User: How does a binder grip a surface where charged side chains sit among greasy ones and stretches of bare backbone? That is the problem posed by this lipoyl-binding domain-containing protein from the PVC group of bacteria.

The target sequence is: MKLKMKMPDLSANEAEIEVVRWLIEPGQAVKRGQPLVEVQTDKAVVEVEALATGVLVEHCVAPGAVVTVGQAIAVLEIAELP

The starting nanobody is: QVQLVESGGGVVQAGGSLRLSCAASGSISNADILAWYRQAPGNVRRLVAAIIVAFDDTNYEDSVRGRFTISRDNAENTVSLQMNSLKPEDTAIYYCNVDYFNRGLKKEYQSWGQGTQVTVSS

Here is the predicted structure of the unmutated complex.
Amino acid sequence: MKLKMKMPDLSANEAEIEVVRWLIEPGQAVKRGQPLVEVQTDKAVVEVEALATGVLVEHCVAPGAVVTVGQAIAVLEIAELP
Amino acid sequence: QVQLVESGGGVVQAGGSLRLSCAASGSISNADILAWYRQAPGNVRRLVAAIIVAFDDTNYEDSVRGRFTISRDNAENTVSLQMNSLKPEDTAIYYCNVDYFNRGLKKEYQSWGQGTQVTVSS
Repeated sequence: MKLKMKMPDLSANEAEIEVVRWLIEPGQAVKRGQPLVEVQTDKAVVEVEALATGVLVEHCVAPGAVVTVGQAIAVLEIAELP
Repeated sequence: QVQLVESGGGVVQAGGSLRLSCAASGSISNADILAWYRQAPGNVRRLVAAIIVAFDDTNYEDSVRGRFTISRDNAENTVSLQMNSLKPEDTAIYYCNVDYFNRGLKKEYQSWGQGTQVTVSS
């Protein structure tokens, strides 16, 4: 099952969030809470973490893109449970 | 952690409908993800449907999209799965899952029910 991950509320004052760089590339495994992408808010550079364990399938946004809370940023393929 | 109890499983003919319910012993409004998984005989447990609570955003496995609907009721602390147009391949044990992530501790907490059997006959 594919899960569309959206930009979480980062408690910034400004609505706009700039994508700085991806830390995980498509095809790589991720664990819940693992940093996926660095973003710039009006307050700080923040790591946005994987919301589930699985495989990163897609970057929905590129470095330099400006996004808002609730905008799709990644697609994860959810891991099977043994 | 909350305790979860599934109900609503049974035997149904292909094309039929069932509604699964998952009762939680406490609040689910603070969960990060509410989900239904299923496990067919001889297979691994797979995610079927999920609510990402922060956005009230629903996600479905491709094979069930348009046939199944996940929903929640925070006042009753329940998660439901409406299953329409059932097929023999939907035969499985269905499990309710509630997922919490503590960012301060970097720790995931999951609660699982014992499962409810759904059998779809042709």

Reply: It has to cover the nonpolar patches while giving partners to the polar groups it takes away from water. Every structure and outcome here is a prediction from a modeled interface, not a measurement. Numbering runs sequentially along each chain, with no antibody scheme. Each step makes replacements in the binder and is compared with the incumbent, the best design so far.

User: Suppose Arg103Tyr and Glu108Gly are introduced in CDR3. What happens to binding?

Reply: It is predicted to weaken greatly. Arg103 forms a salt bridge with the target's Glu49, and Glu108 with its Arg32. The tyrosine rests instead against the target's Pro8 and Leu51, while glycine hardly reaches Arg32. The new nonpolar contact apparently cannot make up for the lost charge pairs.

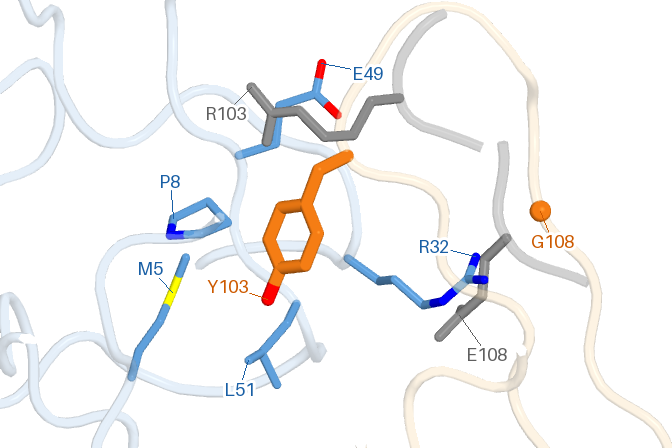
Arg103Tyr and Glu108Gly near the target's Pro8, Arg32, Glu49 and Leu51, with the old binder overlaid on the new pose, old side chains gray, new ones orange and target residues blue. The close-ups each come from a single predicted structure, whose polar contacts are dashed; the text counts only contacts that most of the models share.

User: Do Asp32Asn in CDR1 and Phe55Pro in CDR2 improve binding?

Reply: No, predicted binding is far worse. Asp32 pairs with the target's Arg32, and Phe55 lies against its Lys6, Val69 and Gly70. The variant gives up both a charge and an aromatic ring, but it cannot be placed reliably on the target, so its contacts explain nothing.

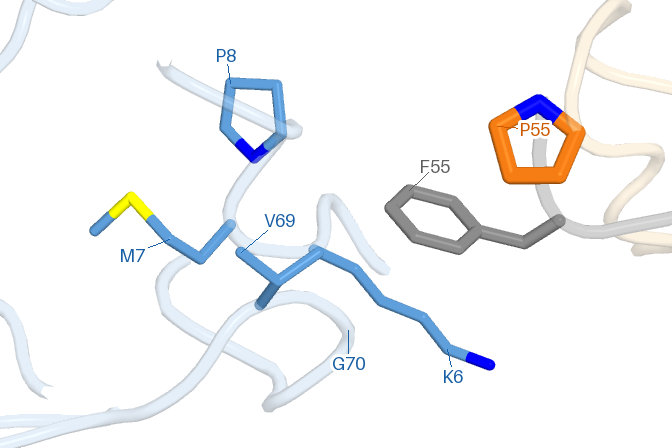
Phe55Pro with the target's Lys6, Met7, Pro8, Val69 and Gly70.

User: What do Ala50Leu in CDR2 and Phe101Trp in CDR3 do to affinity?

Reply: They raise predicted affinity, and this design becomes the incumbent. Leucine reaches the target's Met1, which alanine only grazes. Tryptophan covers the target's Arg32 and Gly33 as phenylalanine does, with a broader ring. Either may bury more surface. The gain comes even though the binder's Asp32 loses its salt bridge.

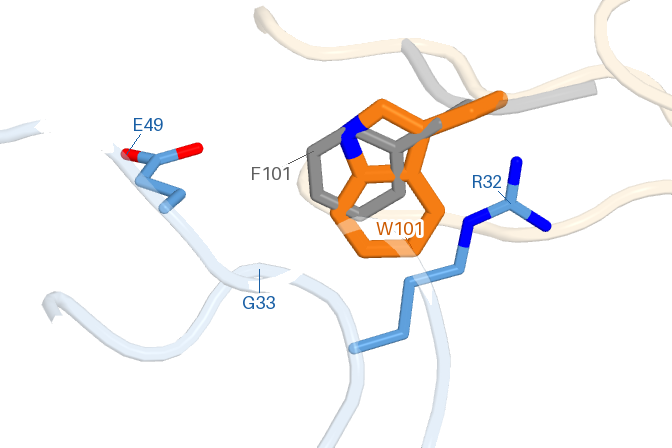
Phe101Trp beside the target's Arg32, Gly33 and Glu49.

User: Suppose Asp57Ser in CDR2 comes with Trp101Tyr. What happens?

Reply: Binding is expected to weaken greatly, so the incumbent stays. Serine cannot keep Asp57's salt bridge to the target's Lys6, while tyrosine still meets its Arg32 and Gly33. The binder's Lys106 also loses its pairing with the target's Glu49. The missing charge pairs are plausible causes, though the smaller ring may contribute.

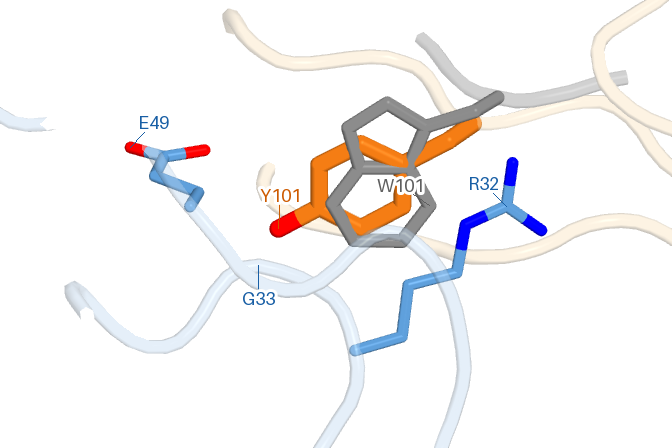
Trp101Tyr beside the target's Arg32, Gly33 and Glu49.

User: Do Phe55Asp and Trp101Tyr improve binding?

Reply: No, they make predicted binding far worse. In the incumbent, Phe55 spans the target's Lys6, Met7, Val69 and Gly70. Aspartate only brushes Lys6, despite their opposite charges, which suggests that this patch needs nonpolar cover. Tyr101 again keeps the old contacts, but may share the blame.

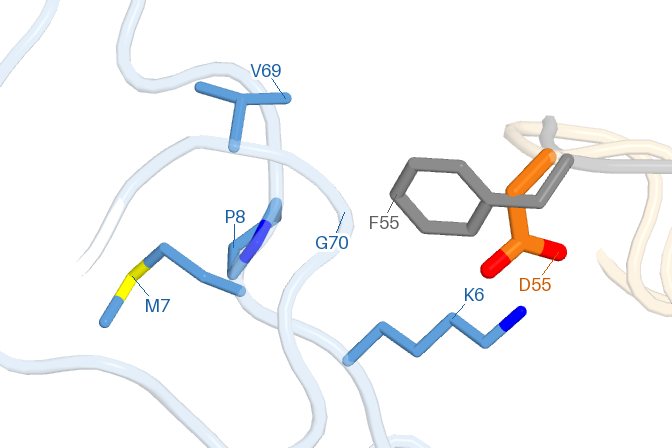
Phe55Asp with the target's Lys6, Met7, Pro8, Val69 and Gly70.

User: What do Phe55Val and the CDR3 replacement Asp99Thr do to affinity?

Reply: They lower it sharply in the prediction. Valine is nonpolar but seems too short for Phe55's patch, and threonine lacks the charge that pairs Asp99 with the target's Arg32. Neither holds a lasting contact. The binder's Lys106 and Glu108 lose their salt bridges too, although Asp32 regains its own.

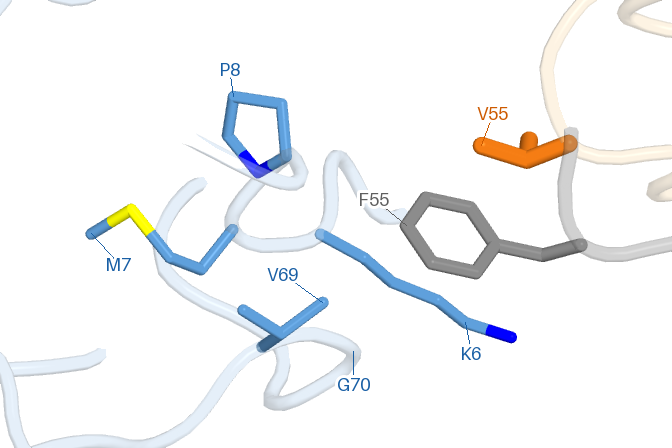
Phe55Val with the target's Lys6, Met7, Pro8, Val69 and Gly70.

User: Suppose Ile33Met in CDR1 and Asn59Phe in CDR2 are introduced. What happens?

Reply: Binding is predicted to improve, making this the incumbent. Methionine settles against the target's Leu51, which Ile33 by now scarcely meets. Phenylalanine extends position 59's contact from the target's Leu3 to its Met1 and Lys4. The binder's Lys106 also gains a hydrogen bond to the backbone of the target's Gly33. Both replacements add nonpolar contact, so neither can take sole credit.

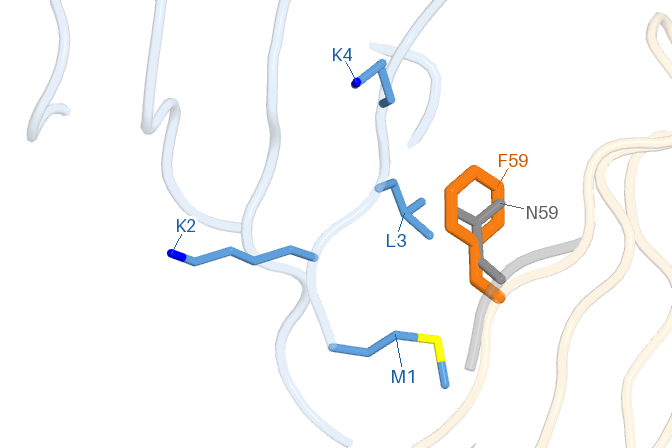
Asn59Phe along the target's Met1, Lys2, Leu3 and Lys4.

User: Do Phe55Met and the CDR3 replacement Gln110Phe improve binding?

Reply: No, modeled binding is far worse. Methionine keeps contact with the target's Lys6 but leaves its Met7, Val69 and Gly70. Gln110 only skims the target's Leu81, and phenylalanine there finds no stable partner. A flexible greasy chain seems a poor substitute for the flat ring at 55.

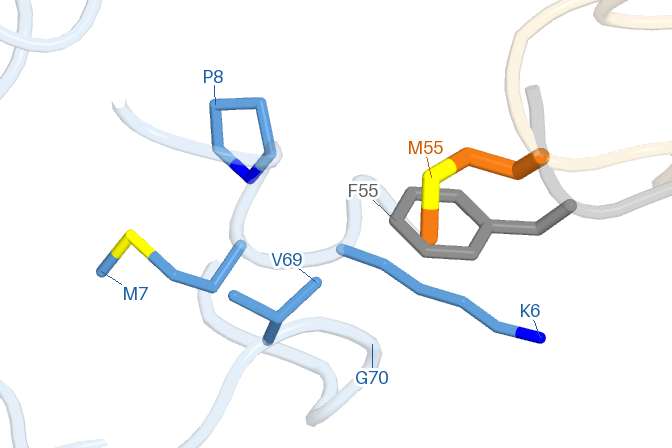
Phe55Met with the target's Lys6, Met7, Pro8, Val69 and Gly70.

User: What do Asp32Glu and Phe59Tyr do to affinity?

Reply: They raise predicted affinity, and both are carried forward. Tyrosine lies along the target's Met1, Lys2 and Leu3 and adds a hydrogen bond to the backbone of its Lys4. Glu32, like the aspartate, stays at the fringe of the target's Arg32. In the binder's framework, Tyr37 gains contact with the target's Pro82, and Leu47 forms a backbone-to-backbone hydrogen bond with its Glu80. The gain may therefore be spread across the interface.

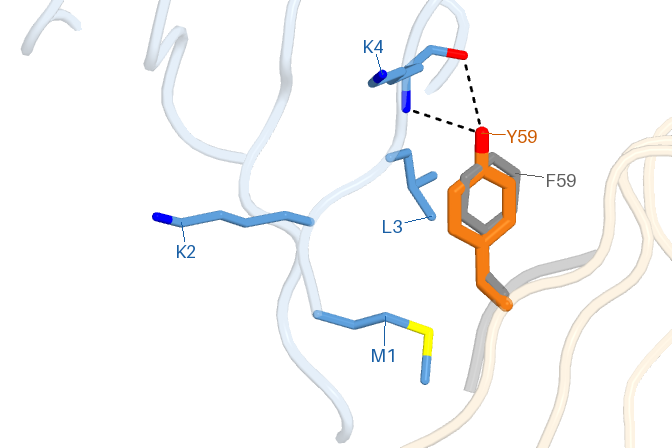
Phe59Tyr along the target's Met1, Lys2, Leu3 and Lys4.

User: Suppose Ile52Leu in CDR2 is combined with Tyr59Phe. What happens?

Reply: Predicted binding changes little, and the incumbent stays. Leucine touches the target's Leu3 and Leu51 just as isoleucine does. Phenylalanine keeps the target's Met1 and Leu3 but loses Lys2 and the hydrogen bond to Lys4. The hydroxyl thus looks dispensable, unless the leucine or new contacts elsewhere, such as Phe55 with the target's Pro8, compensate.

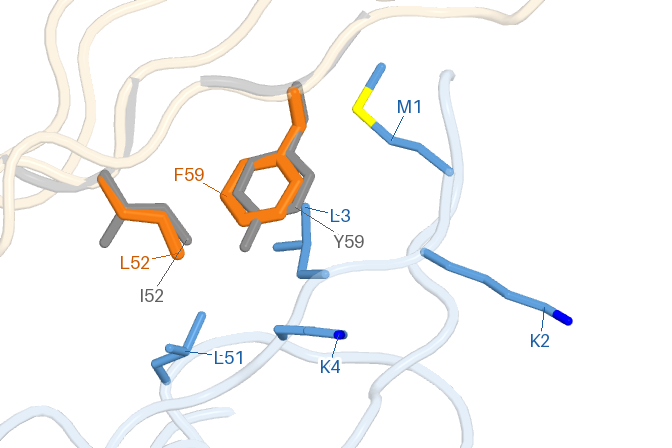
Tyr59Phe and Ile52Leu with the target's Met1, Lys2, Leu3, Lys4 and Leu51.

User: Do Phe55Pro and Tyr59Val improve binding?

Reply: No, predicted binding is far worse. Proline touches the target's Lys6, Pro8 and Gly70 but misses Met7 and Val69. Valine hardly reaches the target's Met1 and Leu3 and cannot make tyrosine's hydrogen bond. The binder's Leu47 also loses its backbone bond. Shrinking both aromatic side chains probably leaves too much surface uncovered.

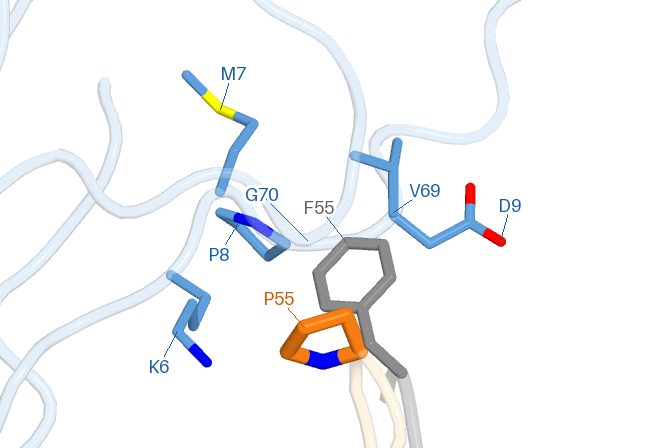
Phe55Pro near the target's Lys6, Met7, Pro8, Val69 and Gly70, with the old binder overlaid on the new pose.

User: What do Asp99Ser and Trp101Phe do to affinity?

Reply: They lower predicted affinity. Serine loses Asp99's salt bridge to the target's Arg32, while phenylalanine keeps contact with that arginine and adds the target's Gly33. The binder's Glu108 also lets go of Arg32, and its Arg103 sits near that like charge. Although Glu32 gains a salt bridge there, the charge network as a whole seems to suffer.

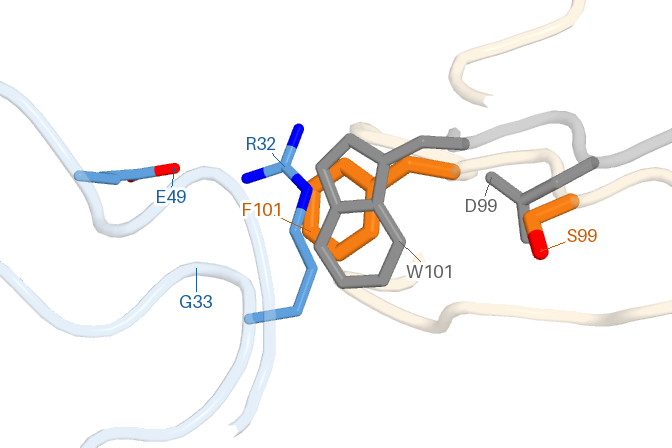
Trp101Phe and Asp99Ser beside the target's Arg32, Gly33 and Glu49.

User: Suppose Tyr59Thr and Glu108Thr are introduced. What happens?

Reply: Binding is expected to weaken. Thr59 still touches the target's Met1 and hydrogen bonds to the backbone of Lys2 instead of Lys4, but it leaves Leu3. Thr108 turns a salt bridge with the target's Arg32 into a hydrogen bond. These look like partial substitutes, and the framework also loses its contacts with the target's Pro82 and the backbone of Glu80.

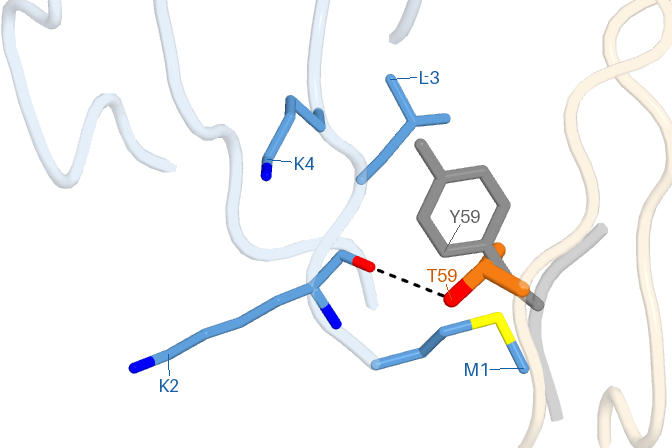
Tyr59Thr along the target's Met1, Lys2, Leu3 and Lys4.

User: Do Tyr59Trp and Trp101Phe improve binding?

Reply: No, they make predicted binding far worse. Of tyrosine's partners on the target, Trp59 retains only Met1, and the same framework contacts disappear. Phe101 still covers the target's Arg32, along with Gly33. The bulkier ring may fit poorly along the target's first strand, though the change at 101 could also cost something.

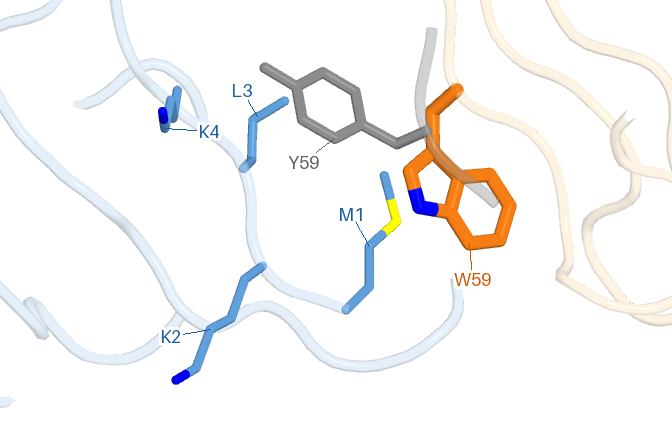
Tyr59Trp along the target's Met1, Lys2, Leu3 and Lys4.

User: What do Glu32Asp and Asp57Glu do to affinity?

Reply: They lower it sharply in the prediction, and the local contacts do not explain why. Glu57 keeps the salt bridge to the target's Lys6, and position 32 remains marginal. Farther away, the binder's Tyr37 loses the target's Pro82, and Leu47 loses its backbone bond. Side-chain length may affect how the binder sits, but that is a guess.

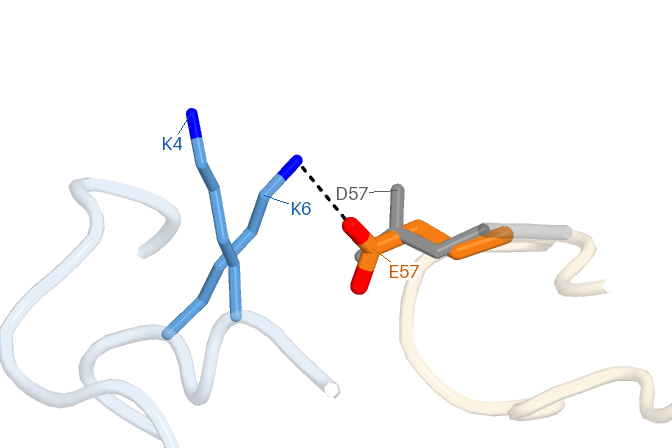
Asp57Glu beside the target's Lys4 and Lys6.

User: Suppose Phe55His and Asp57Lys are introduced. What happens?

Reply: Binding is predicted to weaken greatly. The binder adopts a different pose, with both residues leaving the target's Lys6 for its Ala79, and His55 also touching its Glu80. Lysine at 57 would face a like charge in the old pose, and histidine is more polar than phenylalanine, so both may disfavor the original fit.

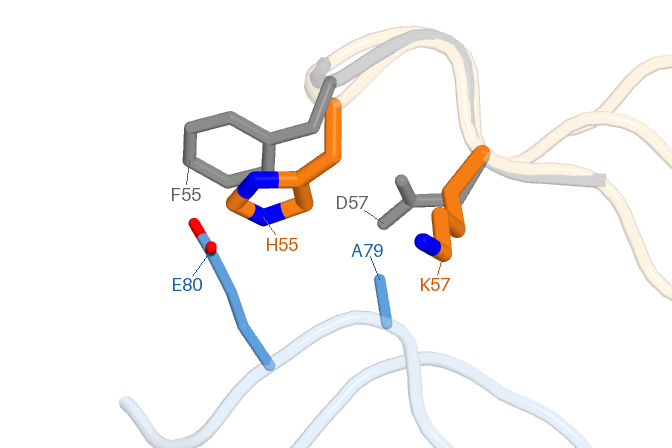
Phe55His and Asp57Lys near the target's Ala79 and Glu80, with the old binder overlaid on the new pose.

User: Which design is best overall?

Reply: The incumbent carrying Asp32Glu, Ile33Met, Ala50Leu, Asn59Tyr and Phe101Trp. It is predicted to bind far better than the starting nanobody, with a confidently modeled interface.

Its sequence is: QVQLVESGGGVVQAGGSLRLSCAASGSISNAEMLAWYRQAPGNVRRLVALIIVAFDDTYYEDSVRGRFTISRDNAENTVSLQMNSLKPEDTAIYYCNVDYWNRGLKKEYQSWGQGTQVTVSS

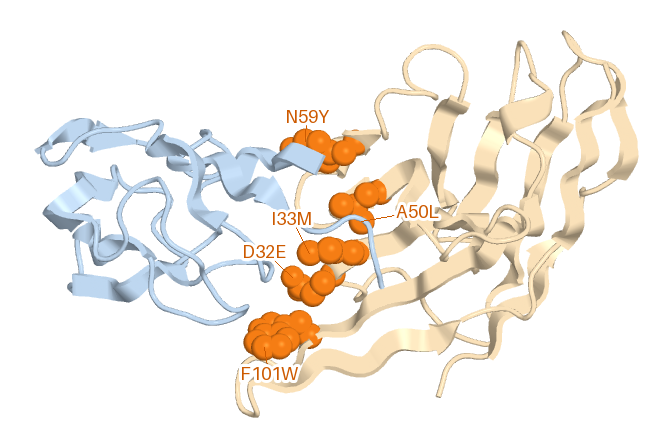
The whole final complex, with the target pale blue, the binder pale orange and side chains that differ from the start as orange spheres.

User: So what does this target want from a binder?

Reply: The predictions favor well-fitted nonpolar side chains flanked by charge pairs, though replacements come in twos, so each position's role is inferred.

In CDR2, they favor phenylalanine at 55 over the target's Lys6, Met7, Val69 and Gly70, with aspartate at 57 pairing with Lys6. Tyrosine or phenylalanine suits 59, along the target's first strand. Leucine at 50, isoleucine or leucine at 52, and methionine at CDR1 position 33 cover the target's Leu3 and Leu51.

In CDR3, they favor Asp99, Glu108 and Trp101 around the target's Arg32, with Arg103 and Lys106 facing its Glu49. The framework's Tyr37, Arg45 and Leu47, along with Trp112, hold the target's tail at Glu80 and Pro82.

They argue against neutralizing the CDR3 charges, replacing Phe55, putting a small residue or tryptophan at 59, and removing or reversing the charge at 57. Even a swap that keeps that charge deserves caution.